The target was a DUF3052 domain-containing protein from the Terrabacteria group, with the sequence: MVDSPLIKKLCIKSGQRMIIINPPVGYMDLLGALPEGVELATELEGTFDFIHLFVQTISELENFAPKVISALKYDGMLWIAYPKRTSKVKTDIYRDVGWDVIENAGLRGVSQIAINDVWSALRFRPAERVGK

The starting nanobody (VHH), numbered sequentially rather than by an antibody scheme, was: QVQLVESGGGLVQPGGSLRLSCAASGRYFKVYIMNWVRQPPGKGLEWVSGIGWDSSKTTYADSVEGRFTIIRDNDKKMVYLQMTSLKTEDTAVYYCARTPYFIIRLEYEGQGTQVTVSS

Co-folded model of the target and the binder:
Amino acid sequence: MVDSPLIKKLCIKSGQRMIIINPPVGYMDLLGALPEGVELATELEGTFDFIHLFVQTISELENFAPKVISALKYDGMLWIAYPKRTSKVKTDIYRDVGWDVIENAGLRGVSQIAINDVWSALRFRPAERVGK
Amino acid sequence: QVQLVESGGGLVQPGGSLRLSCAASGRYFKVYIMNWVRQPPGKGLEWVSGIGWDSSKTTYADSVEGRFTIIRDNDKKMVYLQMTSLKTEDTAVYYCARTPYFIIRLEYEGQGTQVTVSS
């Protein structure tokens, strides 16, 4: 089975326990079929290999951050999606602005992808893992 | 700048109780594991207890388990250490400390609070 381009960009792997939080309408269709054995949770309970969070504002990010941070396994996959500067969606998050709550947890942004014309996503890793 | 201010220490007899308080400042209190550490006279720092962001995970050093309780109030940005059945070996300066979830390092900045257990 061939993974969609977005599955490859996000590095979703078979057998992971994952959750997608606040995705925009139609996102699951864009993402396509998940790899074999992926458990897509509906509640943010327990520990996750992969967390994919959508936020529009710093306030939303700060509200979700403690729960997301505590639920992510060490060096688990964390993608946080935010609106592009060129989209019509109002946001106070930019590539270099708004991430303090995540960085205070010891995480650093390491790569960015475009999801579509509206959303970018930034991947975070433990600071000690950056460049490995 | 991190500000953690400890209080509630004092002189108490063996078997007694004390409650230590830690007042934190800063916007991001909830994204840290909060800890108590202590420094006995003439010794290095010892970790005492830790508590996760929502209080669902608490941990204790073997020497204090069953006697001490760590408590956290995110709305007030407070951490407490309820100490009971105190022993002379609990004599120390107690510090409130924080740990980022993804950096293995205790961060503390306060002056601590002295607990002295003696008859």
């Amino acid at each position: 089975m061939v993974d969609s381009p977005l599955i490859k960009k996000l590095c979703i792997k078979s057998g992971q326990r994952m959750i997608i939080i606040n995705p925009p309408v139609g996102y699951m269709d864009l993402l396509g079929a998940l790899p074999e054995g992926v458990e897509l949770a509906t509640e943010l309970e327990g520990t996750f290999d992969f967390i994919h969070l959508f936020v529009q504002t710093i306030s939303e990010l700060e509200n979700f951050a403690p729960k997301v941070i505590s639920a992510l396994k060490y060096d688990g996959m964390l993608w946080i999606a935010y609106p592009k500067r060129t989209s019509k969606v109002k946001t106070d998050i930019y590539r270099d602005v708004g991430w303090d709550v995540i960085e205070n947890a010891g995480l650093r942004g390491v790569s960015q992808i475009a999801i579509n014309d509206v959303w970018s996503a930034l991947r975070f890793r433990p600071a000690e893992r950056v460049g490995k | 700048q991190v500000q953690l201010v400890e209080s509630g220490g004092g002189l108490v007899q063996p078997g007694g109780s004390l409650r230590l308080s830690c007042a934190a400042s800063g916007r991001y209190f909830k994204v840290y594991i909060m800890n108590w550490v202590r420094q006995p006279p003439g010794k290095g720092l010892e970790w005492v207890s830790g508590i996760g962001w929502d209080s669902s995970k608490t941990t204790y050093a073997d020497s204090v388990e069953g006697r001490f309780t760590i408590i956290r109030d995110n709305d007030k940005k407070m951490v407490y250490l309820q100490m009971t059945s105190l022993k002379t070996e609990d004599t120390a300066v107690y510090y409130c400390a924080r740990t980022p979830y993804f950096i293995i390092r205790l961060e503390y900045e306060g002056q601590g609070t002295q607990v002295t257990v003696s008859s």

All structures and outcomes described here are model predictions, and none was measured experimentally.

## Ile104 to Arg

As a variant of the starting nanobody, the Ile104 to Arg mutant was predicted to be a stronger binder of the target. The isoleucine had made no steady contact across the interface, whereas the arginine lay against Tyr74 in a target loop. Arginine is long and ends in a flat, charged group that associates readily with aromatic rings, so its greater reach probably explained the gain. This mutant became the working design.

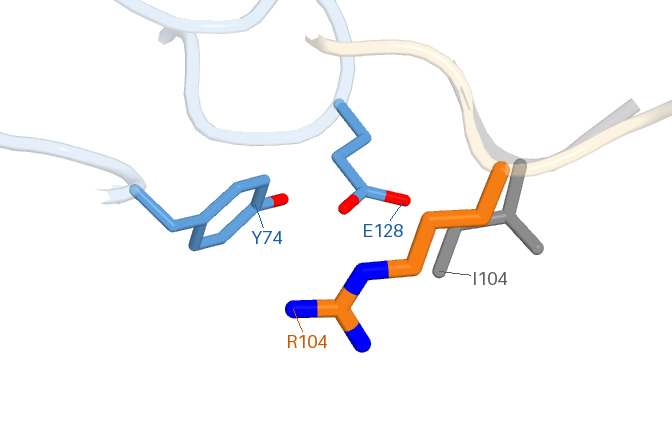
Binder Ile104 to Arg, with the old side chain in gray, the new one in orange, and target Tyr74 and Glu128 in blue. Only one of the repeated predictions is pictured each time, with dashes for its possible hydrogen bonds; the description keeps to bonds found in a majority of the models.

## Phe102 to Val

Introduced into the working design, the Phe102 to Val mutation severely impaired predicted binding. The phenylalanine had nestled among target Ile69, Leu72, Tyr74, Ala105, Gly106, Leu107 and Pro126, while its backbone formed a hydrogen bond with that of Ala105. With valine, the nanobody could not be placed reliably on the target. Although also hydrophobic, valine is short and branched, and it probably could not span this largely nonpolar pocket. Phe102 was retained.

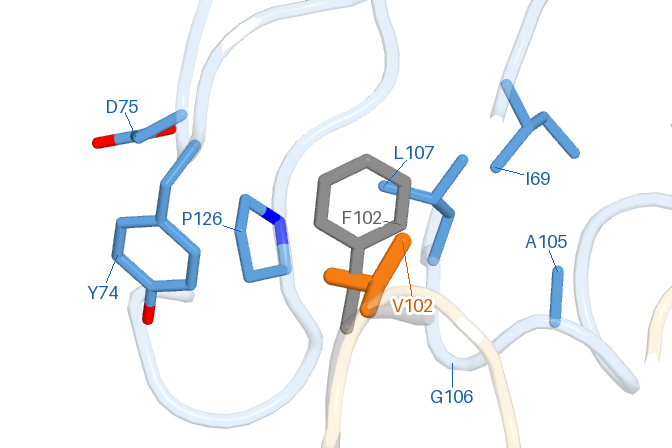
Binder Phe102 to Val, shown with target Ile69, Tyr74, Ala105, Leu107 and Pro126.

## Trp53 to Lys

Mutation of binder Trp53 to Lys was highly unfavorable for modelled binding. The tryptophan had rested on Pro66, Lys67 and Ser70 along a target helix and formed a hydrogen bond with Ser70. The mutant gave no dependable complex and was set aside. A flexible lysine offers little of the indole's broad surface, and its positive charge may also have been poorly tolerated beside target Lys67.

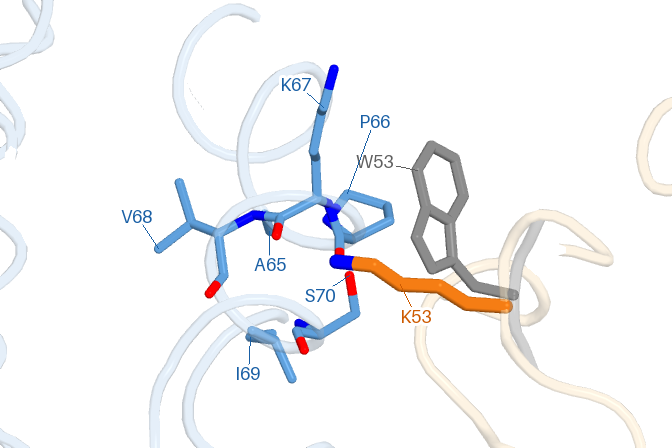
Binder Trp53 to Lys, overlaid on the earlier design's pose, with target residues Ala65 through Ser70.

## Trp53 to Ser

The Trp53 to Ser variant of the working design was computed to be a far weaker binder. Its position on the target was uncertain, so no counterpart to the tryptophan's contacts with Pro66, Lys67 and Ser70 could be identified. Serine is uncharged and can form hydrogen bonds, yet it fared badly, as lysine had. Loss of the large ring was therefore the simplest explanation for both results, and Trp53 was kept.

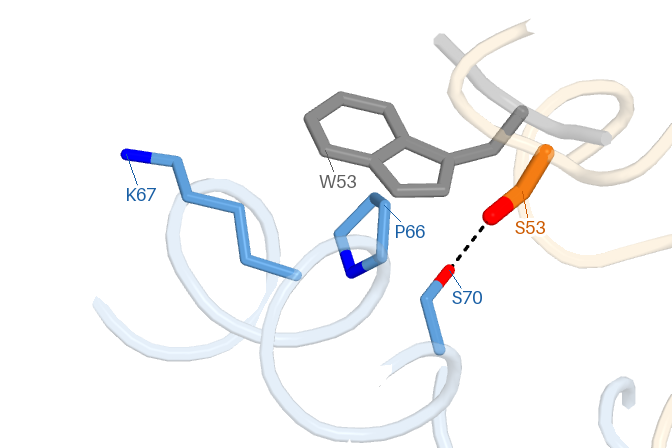
Binder Trp53 to Ser, beside target Pro66, Lys67 and Ser70.

## Phe102 to Gly

Changing Phe102 to Gly in the working design sharply reduced predicted binding. The mutation removed the entire side chain that had occupied the pocket around target Ile69, Leu72 and Leu107, and no convincing binding mode emerged. Glycine could in principle still form the backbone hydrogen bond to target Ala105, but an empty pocket and a more flexible loop probably left that bond without support. The mutation was not kept.

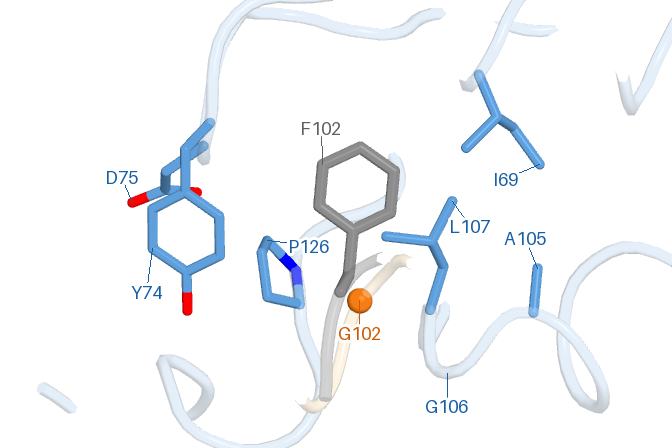
Binder Phe102 to Gly, shown with target Ile69, Tyr74, Ala105, Leu107 and Pro126.

## Tyr32 to Ser

The binder mutation Tyr32 to Ser was predicted to be strongly unfavorable for binding. The tyrosine had leaned on Asn104 in a target helix and formed hydrogen bonds with it, including to its backbone. The serine mutant had no well-defined placement. Serine preserves a hydroxyl but holds it much closer to the main chain, which suggested that the ring was needed both as a packing surface and as a spacer. Tyr32 stayed in place.

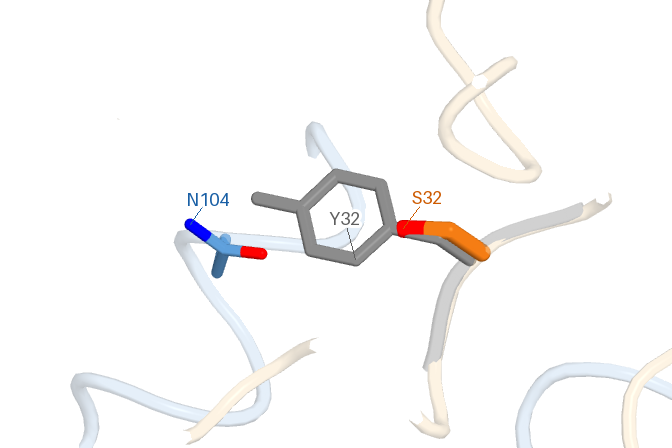
Binder Tyr32 to Ser, beside target Asn104.

## Val31 to Tyr

Relative to the working design, the Val31 to Tyr mutant was expected to be a much weaker binder. The valine had made compact hydrophobic contact with Pro66 and Ile69 on a target helix, whereas the tyrosine mutant could not be modelled in a reliable complex. The space against the helix was plausibly too small for an aromatic ring, and the valine was retained.

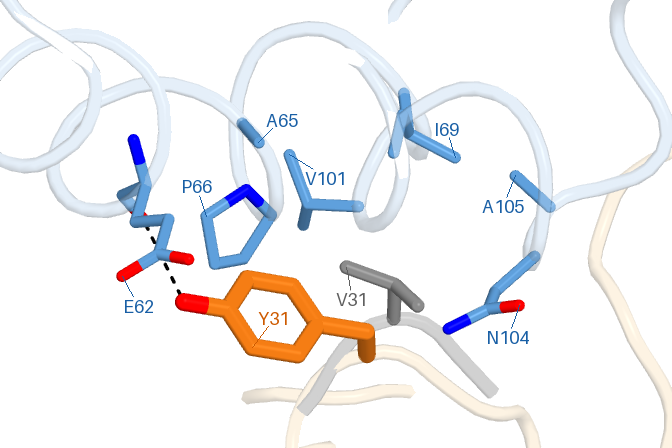
Binder Val31 to Tyr, shown with target Glu62, Pro66, Ile69, Asn104 and Ala105.

## Phe102 to His

Swapped into the working design, the Phe102 to His mutation boosted predicted binding. Histidine packed less extensively than phenylalanine, but it still touched target Leu72 and Leu107, preserved the backbone hydrogen bond with Ala105, and added a hydrogen bond to the backbone of Ile69. Elsewhere, binder Val31 gained contact with target Ala105.

Even a pocket lined with nonpolar side chains can expose polar backbone groups. The imidazole appeared to satisfy such a group while still supplying a flat ring for packing. His102 was carried forward alongside Arg104.

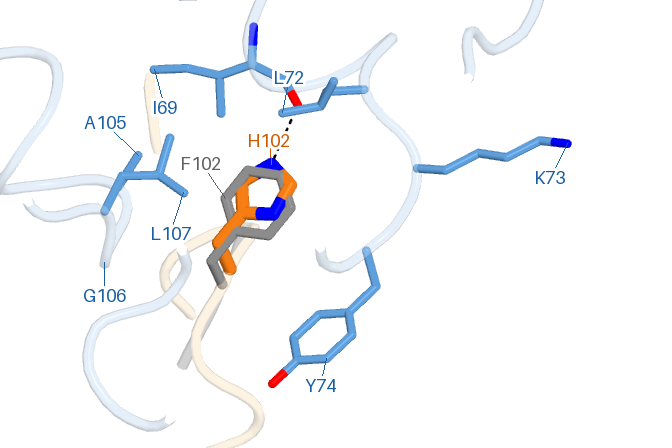
Binder Phe102 to His, shown with target Ile69, Leu72, Tyr74, Ala105 and Leu107.

## His102 to Tyr

Mutation of binder His102 to Tyr was very unfavorable for computed binding. Histidine had bonded to the backbones of target Ile69 and Ala105, but tyrosine yielded no trustworthy arrangement of the two proteins. Because phenylalanine had been accommodated here, the likely difficulty was the added hydroxyl, which lengthens the side chain and lies well beyond the position of histidine's ring nitrogens. The working design was unchanged.

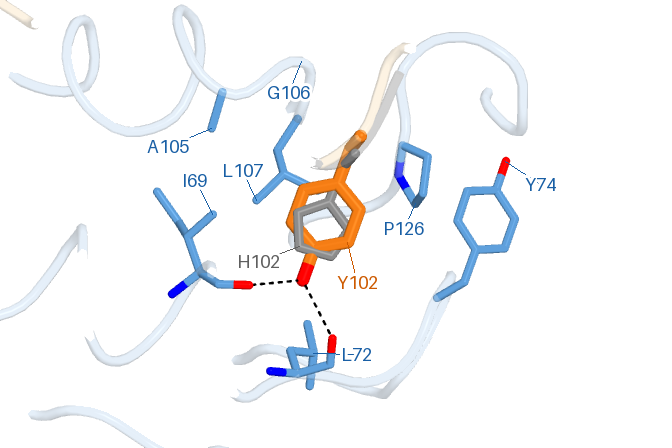
Binder His102 to Tyr, shown with target Ile69, Leu72, Tyr74, Leu107 and Pro126.

## His102 to Arg

The His102 to Arg mutant was predicted to bind far more weakly than the working design. The histidine's fit against target Leu72 and Leu107 and its bond to Ile69 gave way to an unresolved interface. Arginine can also donate hydrogen bonds, but it was probably too long and too strongly charged for this pocket. Together, the substitutions at this position pointed to a preference for a compact ring, and histidine was kept.

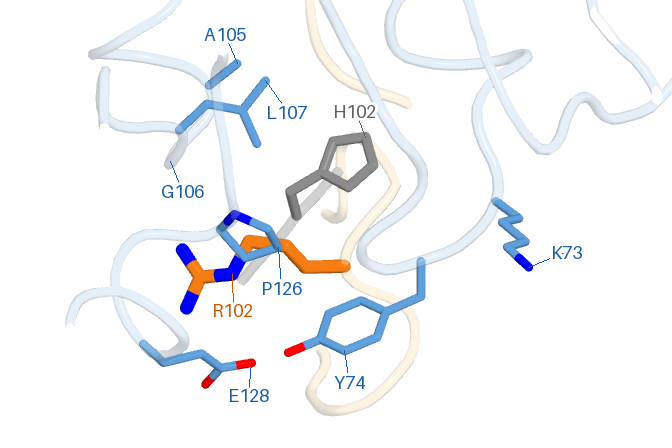
Binder His102 to Arg, shown with target Lys73, Tyr74, Leu107, Pro126 and Glu128.

## Val31 to Tyr alongside His102

Repeated in the working design that now carried His102, the Val31 to Tyr mutation again greatly impaired modelled binding. In this background the valine had touched target Asn104 and Ala105 as well as Pro66 and Ile69, placing it between two helical segments. Tyrosine once more left the binding mode uncertain and was discarded. The agreement between backgrounds supported the inference that room at this position was limited.

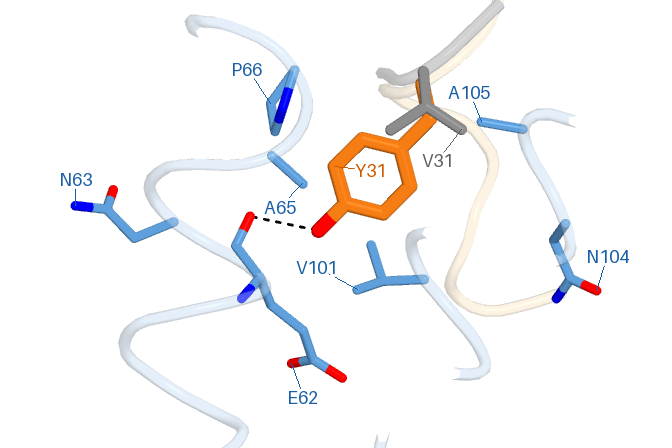
Binder Val31 to Tyr, shown with target Glu62, Asn63, Pro66, Asn104 and Ala105.

## Lys30 to Tyr

The binder mutation Lys30 to Tyr was favorable for predicted binding. Lysine had simply rested against target Pro66, and tyrosine kept that contact while adding a hydrogen bond to the backbone of target Glu62. Aromatic rings pack well on proline, and the rigid ring may also have held the hydroxyl in a suitable position for bonding. Binder Val31 lost its contacts with target Asn104 and Ala105, but the gain apparently outweighed any cost. Tyr30 joined the working design.

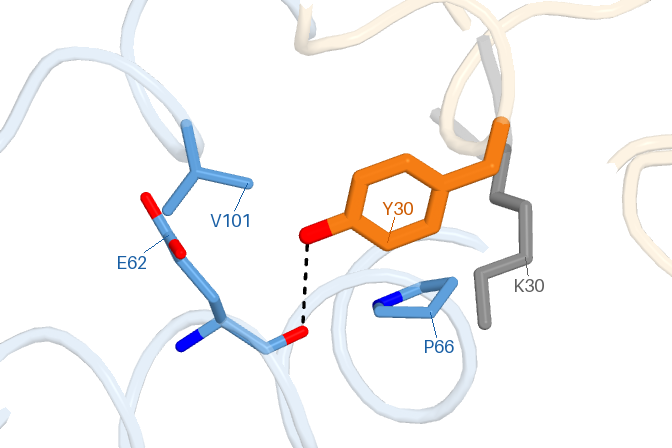
Binder Lys30 to Tyr, beside target Glu62, Pro66 and Val101.

## Tyr30 to Ala

As a variant of the working design, the Tyr30 to Ala mutant was a far weaker binder in the prediction. Alanine still touched target Pro66, but the hydrogen bond to the Glu62 backbone was gone. Since lysine, tyrosine and alanine all contacted the proline, that contact alone did not distinguish them. Tyrosine's advantage probably came from its hydrogen bond and broader surface, although this mutant could not separate the two. Tyr30 was retained.

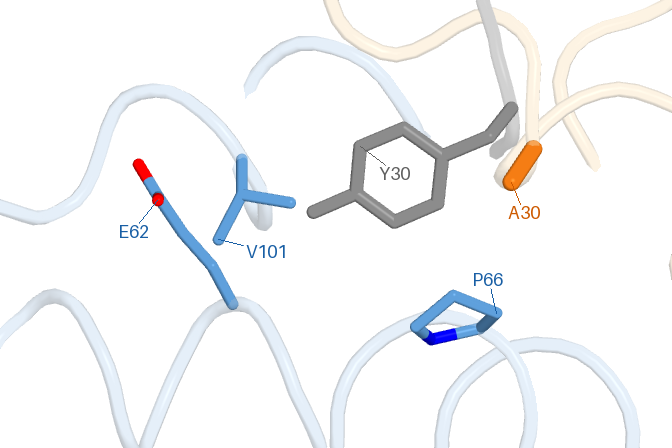
Binder Tyr30 to Ala, beside target Glu62, Pro66 and Val101.

## His102 to Phe

Reverting His102 to Phe in the working design impaired computed binding. Phenylalanine recovered its wider packing, including against target Tyr74, Gly106 and Pro126, and kept the backbone bond with Ala105, but it could not replace the hydrogen bond to Ile69. Histidine was thus preferred with either lysine or tyrosine at binder position 30, and it was kept. A well-placed polar interaction seemed to be worth more here than additional nonpolar contact.

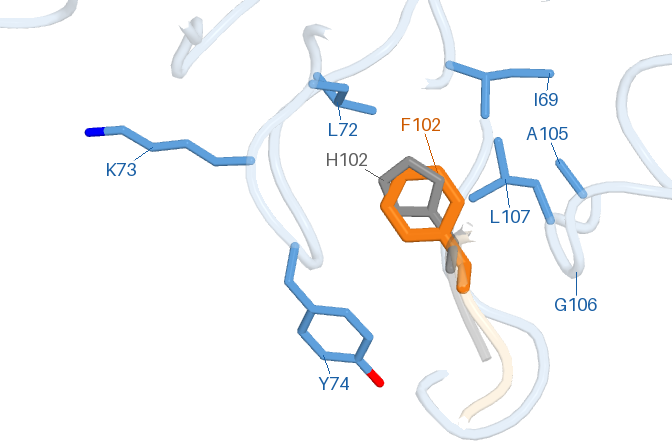
Binder His102 to Phe, shown with target Ile69, Leu72, Tyr74, Ala105 and Leu107.

## Pro100 to Ile

Mutation of binder Pro100 to Ile was predicted to be highly unfavorable for binding. The proline had sat against target Ala105, whereas the isoleucine mutant had no credible placement and was dropped. That modest contact did not by itself explain so large an effect. Proline restricts the backbone, and it may have helped to shape the loop that presented binder His102.

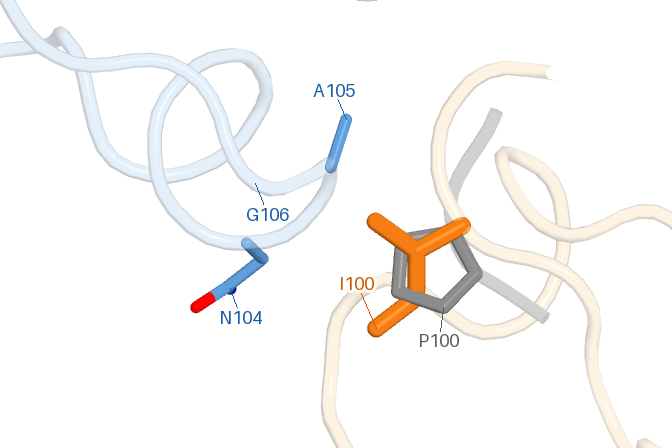
Binder Pro100 to Ile, beside target Asn104, Ala105 and Gly106.

## Ile103 to Pro

The Ile103 to Pro variant of the working design was modelled as a much weaker binder. Isoleucine had covered target Gly106 and Ala127, but with proline the complex could not be defined with confidence. Proline has less reach and lacks a backbone amide hydrogen, and its ring may have distorted the chain immediately after binder His102. Ile103 was retained.

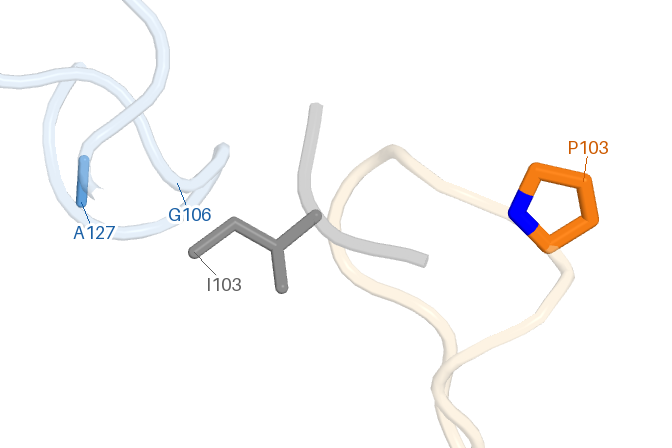
Binder Ile103 to Pro, overlaid on the earlier design's pose, with target Gly106 and Ala127.

## The final design and the target's preferences

The best design combined Lys30 to Tyr, Phe102 to His and Ile104 to Arg. It was predicted to bind far better than the starting nanobody, with a confidently modelled interface, and its sequence was: QVQLVESGGGLVQPGGSLRLSCAASGRYFYVYIMNWVRQPPGKGLEWVSGIGWDSSKTTYADSVEGRFTIIRDNDKKMVYLQMTSLKTEDTAVYYCARTPYHIRRLEYEGQGTQVTVSS

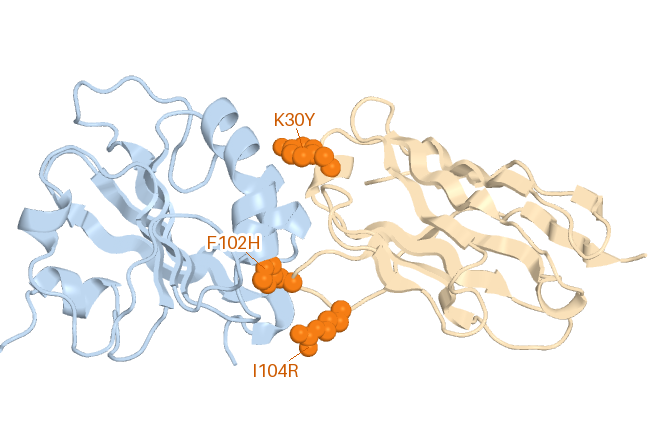
The whole final complex, with the target in pale blue, the binder in pale orange and side chains that differ from the start as orange spheres.

The predictions favored a binder that combined close packing with hydrogen bonds to the target's backbone. At binder position 102, this meant a compact ring, preferably histidine, lying against target Leu72 and Leu107 and bonding to Ile69. Along the target helices, it meant aromatic residues with polar groups: binder Tyr30 at target Glu62 and Pro66, binder Tyr32 at target Asn104, and binder Trp53 at target Pro66, Lys67 and Ser70. The nonpolar binder residues Val31, Pro100 and Ile103 were each preferred to the one alternative tried.

Arginine was favored at binder position 104, although its contact with target Tyr74 was not among those of the final interface, leaving its role less certain. Binder Arg27 formed a salt bridge with target Glu62, binder Tyr28 bonded to that glutamate and touched target Asp100, Val101 and Asn104, and binder Tyr101 lay on target Ile69 and Ser70, but these positions were not varied.

The changes to avoid, according to the predictions, were loss of the aromatic rings at binder positions 30, 32 and 53, a bulky ring at 31, small or overlong side chains at 102, and removal of the proline at 100 or its introduction at 103.